Target, a DAGKc domain-containing protein from Alphaproteobacteria (possibly a single domain of it): MIAPSVLDEILVFVNAQGGSADVVPKLREQWASIHFTHCFEDELCLEKPVREGDTANVYVVDGSEHCMKITSDPDFATGVLIAELSE

Starting nanobody: QVQLVESGGSLVQPGGSLRLSCAASGRTSGVFAMGWFRQAPGKEREFVAAILFFFDTENYADSAKGRFTLSRDNTKNTVYLQMNSLKPDDTAVYYCAAGRLNMDPRDPEDYAYWGQGTQVTVSS

Co-folded model of the target and the binder:
Amino acid sequence: MIAPSVLDEILVFVNAQGGSADVVPKLREQWASIHFTHCFEDELCLEKPVREGDTANVYVVDGSEHCMKITSDPDFATGVLIAELSE
Amino acid sequence: QVQLVESGGSLVQPGGSLRLSCAASGRTSGVFAMGWFRQAPGKEREFVAAILFFFDTENYADSAKGRFTLSRDNTKNTVYLQMNSLKPDDTAVYYCAAGRLNMDPRDPEDYAYWGQGTQVTVSS
């Protein structure tokens, strides 16, 4: 479960730092209990982000029962995916 | 747009060890899982082991637990399957597979990319 206020903070951080893969280690330093990963937005198919940023969108990922699924519900999320926007 | 190349399959005696490698190339930024499946003659393809990159979790079939170990190259894009205490029942073609997000690592239908396979034969 990831609180909406935490998602807001992550978005602010990503907007300030940029949405490249380099942001993931920085995010892990700030929120050590959250699993962060990076991809490019065009590698996702019709998924809806929980937050939209200047250079990246933010998605939440459910890792329960050893699966990996993008979810629209932060209550079931254990991970955050930073999807970098291209031009 | 991901190519998977397996290597390491060989003939070994029972009790022996092998290390399989799978190198992914191409557009690998969208790969969130890599796993191993195997298919013996006359049998259905079965799950062996997988690593989920997002959560760094490993999944093993019951037949592999305690004997097989996954590892991942620190530079990414390559996973290894260390197979110890091999038994004749382990004889099969071993396939590497790679998956995107939104997947169950045990379900072969959830994997988008497949290698051509490498033969492992355990025989005295």
């Amino acid at each position: 479960m990831i609180a909406p206020s935490v998602l807001d903070e992550i978005l602010v951080f990503v907007n300030a730092q940029g949405g490249s893969a380099d942001v993931v280690p920085k995010l892990r330093e700030q929120w050590a209990s959250i699993h962060f990963t990076h991809c490019f937005e065009d590698e996702l198919c019709l998924e809806k982000p929980v937050r939209e940023g200047d250079t990246a969108n933010v998605y939440v990922v459910d890792g329960s029962e050893h699966c990996m699924k993008i979810t629209s519900d932060p209550d079931f999320a254990t991970g955050v995916l930073i999807a970098e926007l291209s031009e | 747009q991901v190519q998977l190349v397996e290597s390491g399959g060989s003939l070994v005696q029972p009790g022996g060890s092998l290390r399989l490698s799978c190198a992914a190339s191409g557009r690998t930024s969208g790969v969130f899982a890599m796993g191993w499946f195997r298919q013996a003659p006359g049998k259905e393809r079965e799950f062996v082991a997988a690593i989920l990159f997002f959560f760094d979790t490993e999944n093993y079939a019951d037949s592999a637990k305690g004997r097989f170990t996954l590892s991942r190259d620190n530079t990414k894009n390559t996973v290894y399957l260390q197979m110890n205490s091999l038994k004749p029942d382990d004889t099969a073609v071993y396939y590497c597979a790679a998956g995107r997000l939104n997947m169950d690592p045990r379900d072969p239908e959830d994997y988008a990319y497949w290698g051509q396979g490498t033969q492992v034969t355990v025989s005295s």

The site spans target strands bearing His35 to Phe40, Val61, Cys67 to Ile70 and Thr78 to Leu81, along with helical Asp42 and Glu43 and loop residues such as Glu47 and His66. Residues are numbered sequentially along each chain, not by an antibody scheme. Each step changes the best nanobody so far, called the reference, and is compared with it. All structures and binding effects here are inferred by computation, not observed.

Does arginine in place of Leu101, in CDR3, favour binding or disfavour it? It strongly disfavours predicted binding, and the starting design remains the reference. Leucine rests against target Val61, Met68 and Ile70, whereas the arginine variant cannot be placed reliably. This greasy patch probably cannot accommodate a long, charged side chain.

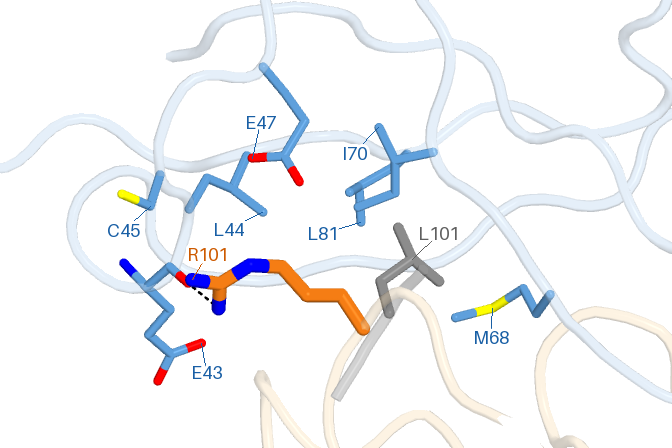
Arginine (new side chain, orange) in place of Leu101 (old, gray), with target residues in blue, including Met68, Ile70 and Leu81. Throughout, dashed lines are the polar contacts of just the one model drawn; the discussion ignores those that don't recur across predictions.

Would methionine in place of Phe54 (CDR2), with leucine in place of Met103 (CDR3), improve our hit? Yes, a predicted improvement, and both carry forward. Methionine keeps the ring's contacts with target Thr37, Val61 and Gly79 but gives up His35, Val80 and Leu81. Leu103 retains the backbone hydrogen bond to target Met68 without the packing. These losses do not explain the gain.

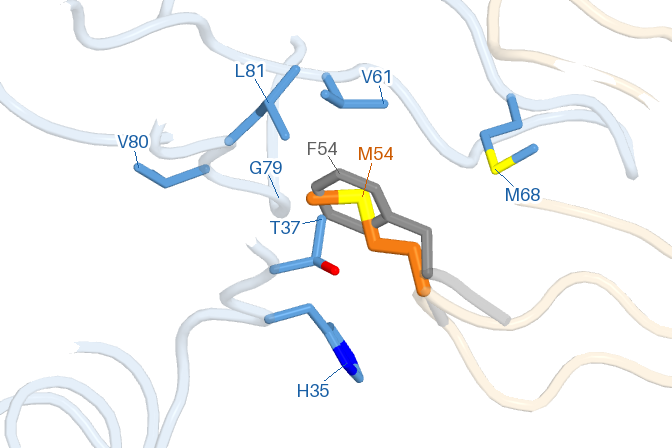
Methionine in place of Phe54, with target Thr37, Val61 and Gly79.

Would isoleucine in place of Leu103 count as an affinity-maturing change? No, predicted affinity stays about flat, so leucine stays. Isoleucine keeps the backbone bond to target Met68 and adds packing there, apparently to little benefit.

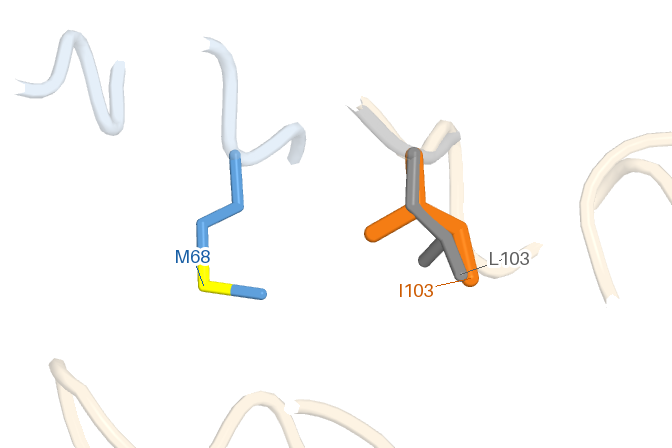
Isoleucine in place of Leu103, with target Met68.

Is the variant with valine in place of Pro105, in CDR3, a weaker or stronger partner? Stronger, the prediction suggests, and it becomes the reference. Proline lies against target His66 and Cys67. Valine leaves Cys67 but keeps His66 and forms a backbone hydrogen bond with it, while binder Asp104 also bonds to His66. Unlike proline, valine has a backbone NH to donate, which may explain the gain.

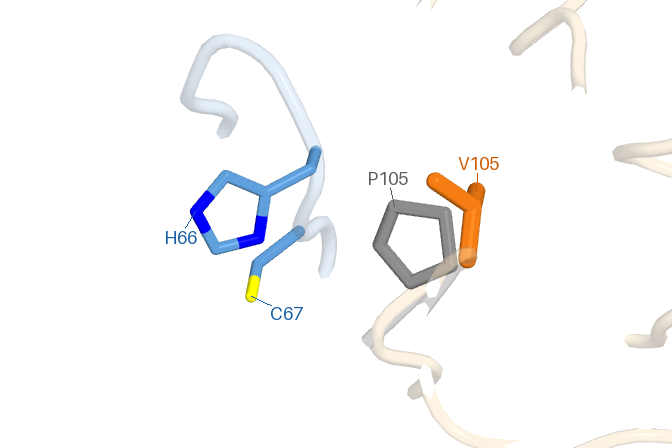
Valine in place of Pro105, with target His66 and Cys67.

Does valine in place of Phe32, in CDR1, help or hinder binding? It hinders predicted binding and is dropped. The ring spans target Thr37, Cys39, Met68 and Leu81, of which valine reaches only Met68. Binder Ser29 also loses its hold on target Phe40 and Glu43. Valine seems too small for this space.

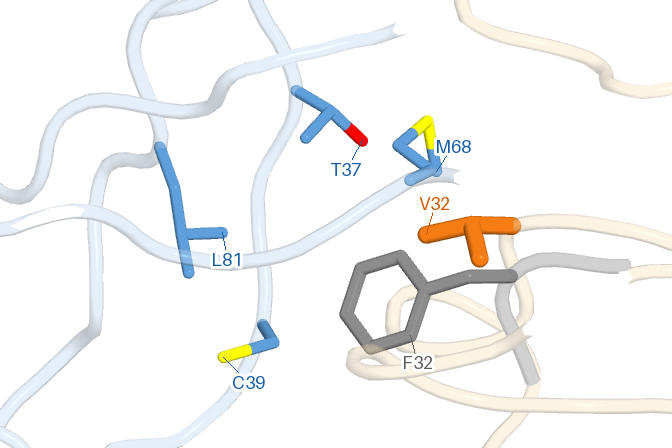
Valine in place of Phe32, with target Thr37, Cys39, Met68 and Leu81.

Would tyrosine in place of Phe55 (CDR2), with serine in place of Arg106 (CDR3), improve on the reference? No, it is a predicted setback. Tyrosine hydrogen-bonds to target Thr78 but loses the packing on Val61 and Gly79, and serine lets go of target His66. The hydroxyl may displace the ring, though either change could be responsible.

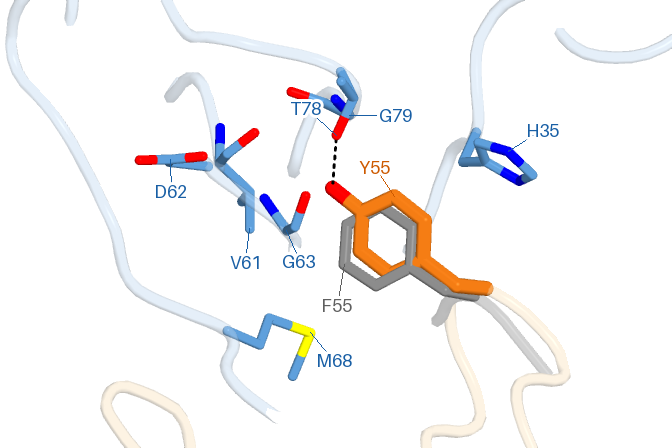
Tyrosine in place of Phe55, with target Val61, Thr78 and Gly79.

Would histidines in place of Ser29 (CDR1) and Asp104 (CDR3) mature affinity? No, they erode predicted affinity and are not kept. His29 still touches target Phe40 and Glu43 but lacks serine's hydrogen bond to Glu43. His104 stays against target Cys67 but lacks aspartate's bond to His66. Bulk seems a poor substitute for these polar links.

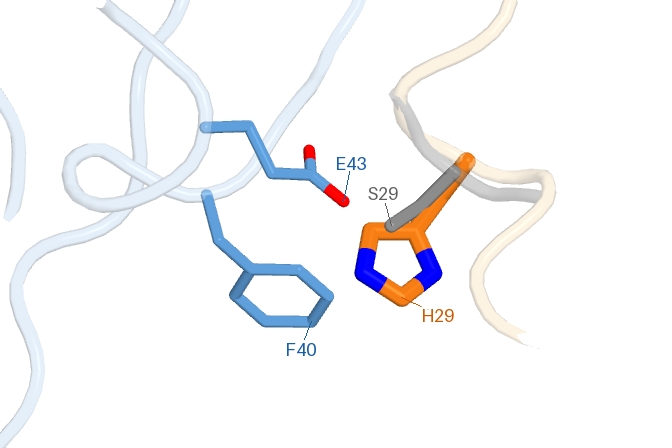
Histidine in place of Ser29, with target Phe40 and Glu43.

Do lysine in place of Leu103 and asparagine in place of Arg106 make a weaker or stronger partner? Far weaker, by prediction, so the reference stands. The old side chains lie against target Met68 and His66 respectively, but the variant has no dependable modelled position. A charge beside Met68 may be costly, although the paired change leaves that uncertain.

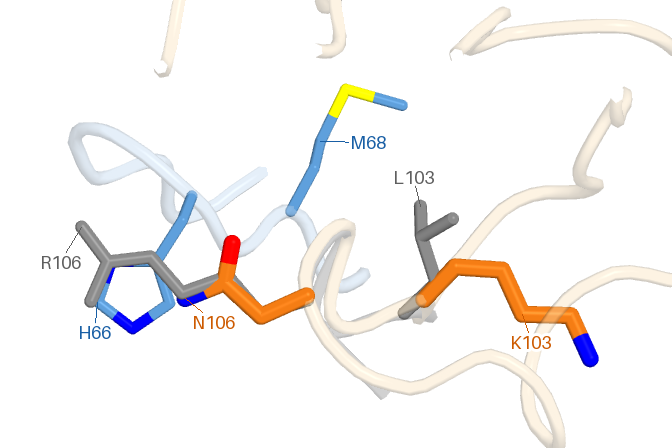
Lysine in place of Leu103 and asparagine in place of Arg106, with target His66 and Met68.

Does tyrosine in place of Asn102 (CDR3), with threonine in place of Arg106, favour binding? The pair disfavours predicted binding and is set aside. Asn102 hydrogen-bonds to the backbone of target Met68 and Ile70, while tyrosine keeps only the packing on Lys69. Threonine still touches target His66, so the lost bonds are the likelier cause.

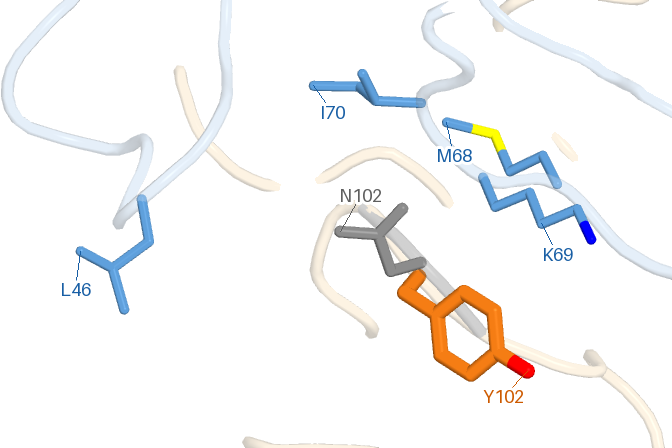
Tyrosine in place of Asn102, with target Met68, Lys69 and Ile70.

Would isoleucine in place of Phe32, with methionine in place of Arg100 (CDR3), give a better hit? No, a large predicted setback. Like valine, isoleucine holds only target Met68 out of the ring's contacts. Methionine touches target Glu43 but loses arginine's hydrogen bond to its backbone, along with a positive charge that probably suits this acidic area.

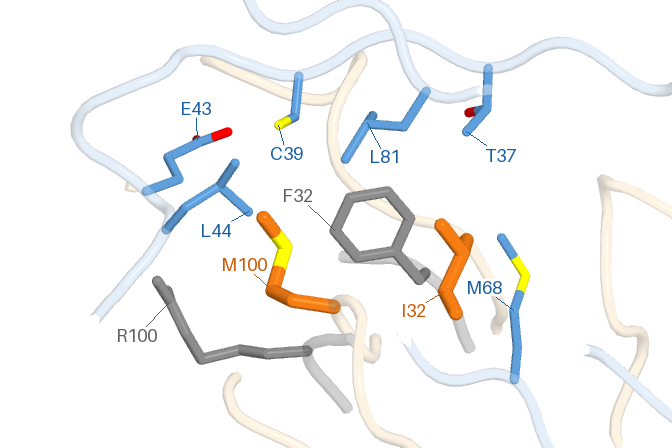
Isoleucine in place of Phe32 and methionine in place of Arg100, with target Cys39, Glu43, Met68 and Leu81.

Are alanine in place of Gly30 (CDR1) and isoleucine in place of Leu101 affinity-maturing? Yes, together they raise predicted affinity, and both enter the reference. Alanine rests on target Glu43, which glycine only grazes. Isoleucine adds target Val61 to leucine's current contacts with Met68 and Ile70. Snugger packing may outweigh the loss of binder Asn102's backbone bond to Met68, but neither change can be credited alone.

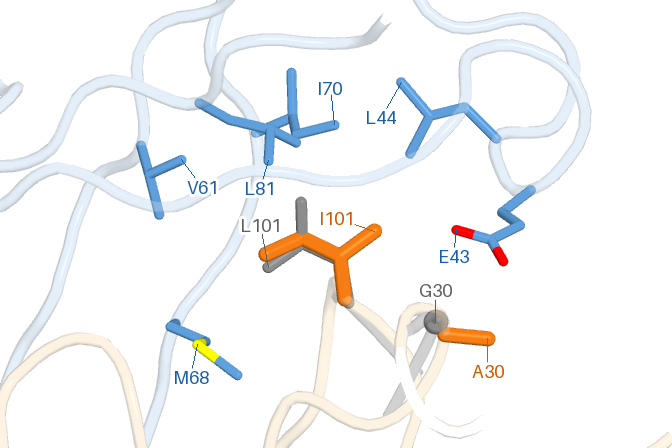
Isoleucine in place of Leu101 and alanine in place of Gly30, with target Glu43, Val61, Met68 and Ile70.

Do serine in place of Ala33 (CDR1) and isoleucine in place of Asn59 (CDR2) weaken or strengthen the partnership? Neither, the prediction suggests, and the reference stays. Position 33 makes no lasting contact either way. Isoleucine keeps target His66 but loses asparagine's hydrogen bond to the Glu65 backbone, which therefore looks dispensable.

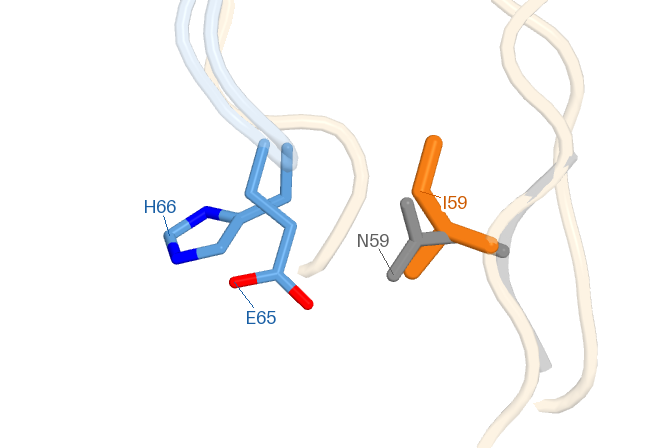
Isoleucine in place of Asn59, with target Glu65 and His66.

Does tyrosine in place of Phe32, with isoleucine in place of Met54, favour binding or disfavour it? The pair strongly disfavours predicted binding and is dropped. Tyrosine loses target Cys39 and Leu81. Isoleucine trades target Val61, Gly79 and Leu81 for His35 and Met68. Both retreat from Leu81, suggesting a poorer hydrophobic fit.

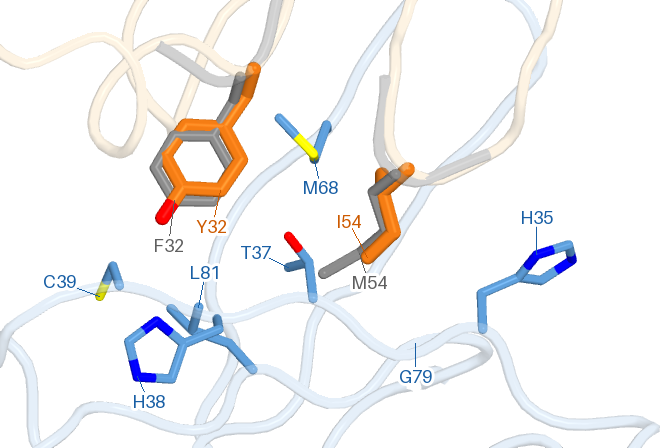
Isoleucine in place of Met54 and tyrosine in place of Phe32, with target His35, Cys39, Met68 and Leu81.

Would swapping the reference for glutamine in place of Arg27 (CDR1) and lysine in place of Asn102 be an improvement? No, a predicted setback. Neutral glutamine forfeits the salt bridges to target Asp42 and Glu43. Lysine loses asparagine's hydrogen bonds to target Glu47 and the Ile70 backbone, and merely brushes Met68 and Lys69. Either loss could matter.

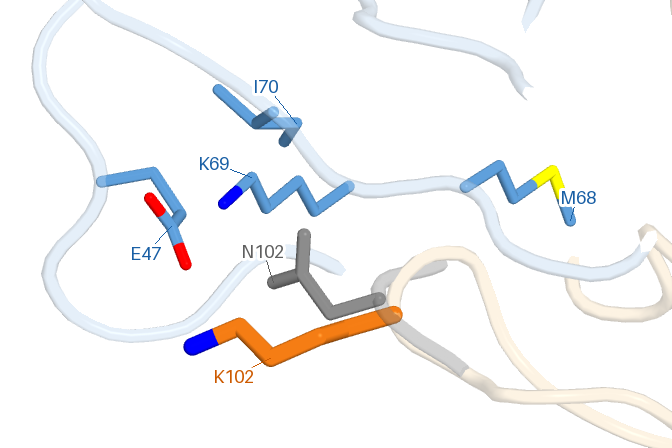
Lysine in place of Asn102, with target Glu47, Met68, Lys69 and Ile70.

Would valine in place of Leu103 mature affinity? No, predicted affinity is about level, and leucine remains. Valine preserves the backbone bond and packing with target Met68, so the exact shape of the nonpolar side chain seems unimportant here.

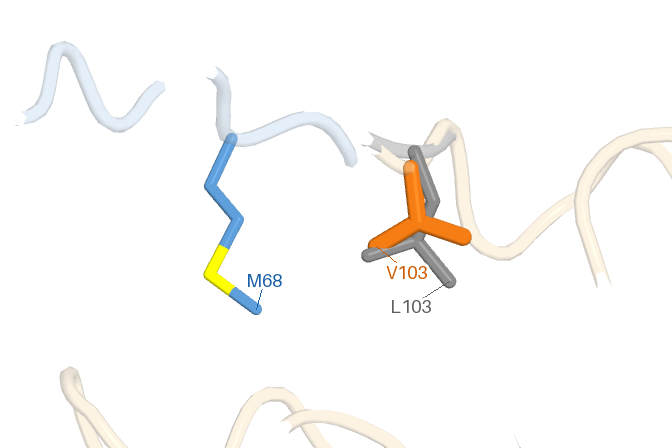
Valine in place of Leu103, with target Met68.

Is the variant with tyrosines in place of Phe32 and Met54 a weaker or stronger partner? Much weaker in the prediction, and it is not kept. Tyr54 gains hydrogen bonds to target His35 and the Gly79 backbone but leaves Leu81, and Tyr32 retains only target Met68. The new bonds apparently cannot offset the disturbed packing.

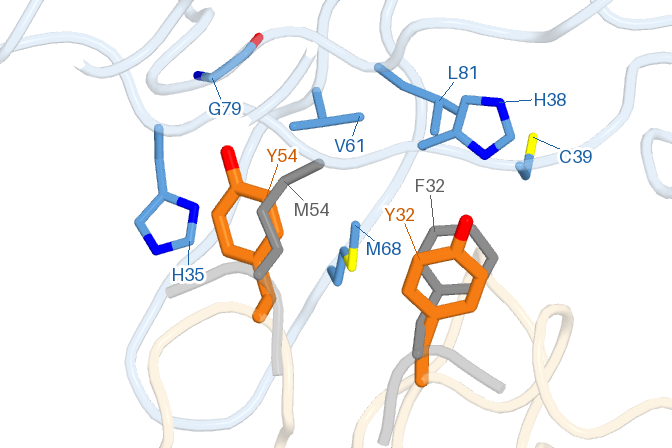
Tyrosines in place of Met54 and Phe32, with target His35, Cys39, Met68, Gly79 and Leu81.

Does isoleucine in place of Met54, with serine in place of Leu103, help or hinder binding? It hinders predicted binding, so the reference holds. Isoleucine again picks up target His35 and Met68 and loses Leu81. Serine keeps the backbone bond to target Met68 but not the packing. Reduced nonpolar contact at either position may be the cause.

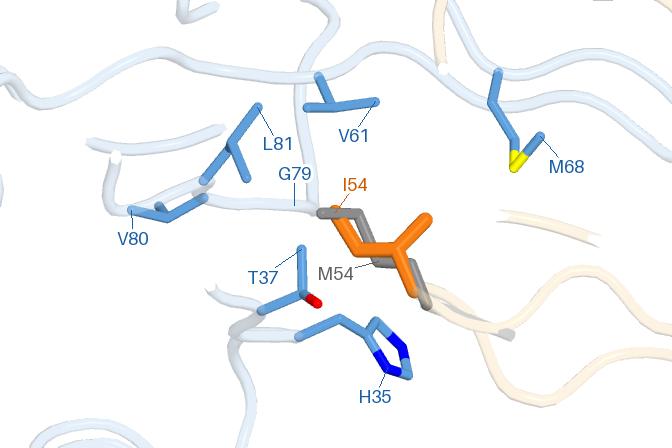
Isoleucine in place of Met54, with target His35, Met68 and Leu81.

Would leucine in place of Phe55, with tyrosine in place of Arg106, improve our hit? No, it is predicted to be a large setback. Leucine touches only target His35 and Ser64, abandoning Val61, Gly63, Met68, Thr78 and Gly79. Tyrosine maintains the contact with target His66, so the missing flat ring at 55 is the likelier cause.

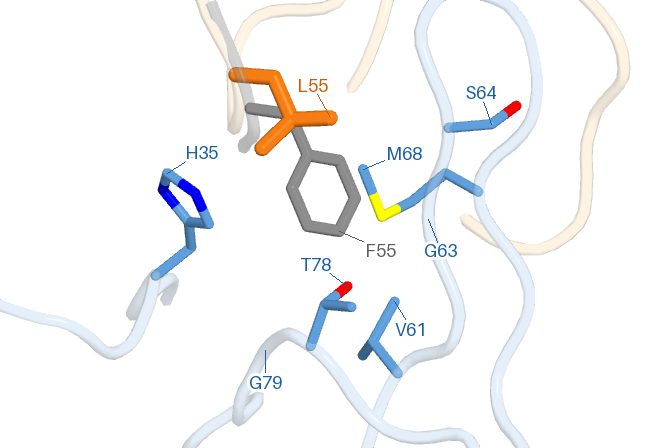
Leucine in place of Phe55, with target His35, Val61, Ser64, Met68 and Thr78.

Would tyrosine in place of Phe32, on its own, mature affinity? No, it sharply erodes predicted affinity and is dropped. Tyrosine hydrogen-bonds to the backbone of target His38 but loses Cys39 and Leu81, while binder Ser29 and Ala30 slip off target Glu43. The hydroxyl probably pulls the ring out of position, and this change could by itself account for the earlier Tyr32 results.

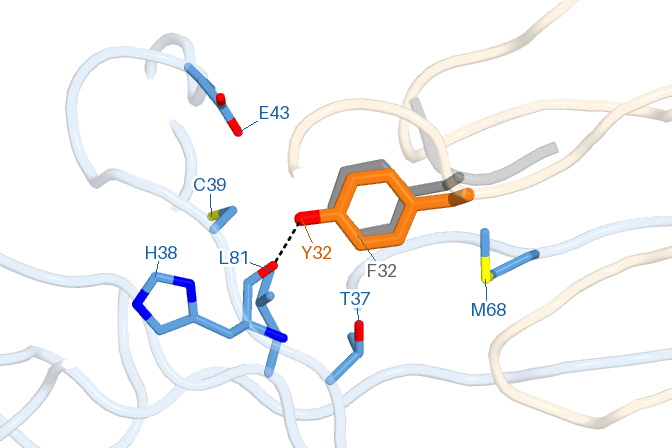
Tyrosine in place of Phe32, with target His38, Cys39, Glu43 and Leu81.

The best design overall carries Ala30, Met54, Ile101, Leu103 and Val105. Its predicted binding is far better than the starting design's, with moderate confidence in the modelled interface.

Its sequence: QVQLVESGGSLVQPGGSLRLSCAASGRTSAVFAMGWFRQAPGKEREFVAAILFMFDTENYADSAKGRFTLSRDNTKNTVYLQMNSLKPDDTAVYYCAAGRINLDVRDPEDYAYWGQGTQVTVSS

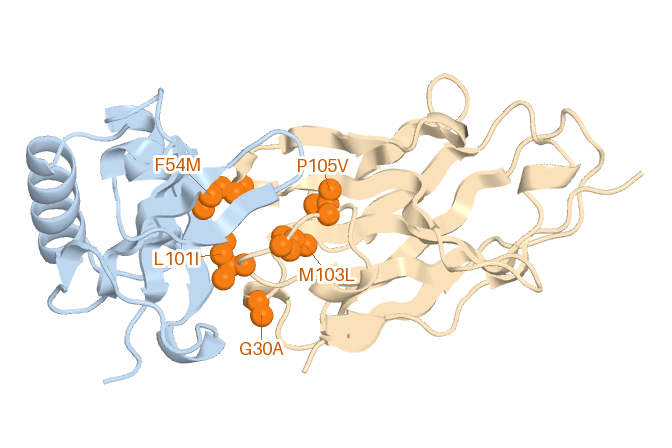
The final complex, with the target pale blue, the nanobody pale orange and side chains that differ from the start as orange spheres.

The predictions favour close nonpolar packing around target Val61, Met68, Ile70 and Leu81. The clearest need is phenylalanine at binder position 32, where valine and tyrosine each fare worse. Ile101 and Met54 fit alongside it, and Phe55 is best retained, though that evidence comes from paired changes. Position 103 accepts leucine, isoleucine or valine.

Around this core, the predictions favour Val105, with its backbone bond to target His66, and Asn102 bonding to target Glu47 and Ile70. Paired changes also support keeping Asp104 beside target His66, and Arg27, Ser29, Ala30 and Arg100 facing the acidic Asp42 and Glu43 patch. Binder positions 33 and 59 look more forgiving. Avoid arginine at 101, be wary of polar side chains at 103, and do not trade core packing for an extra hydrogen bond.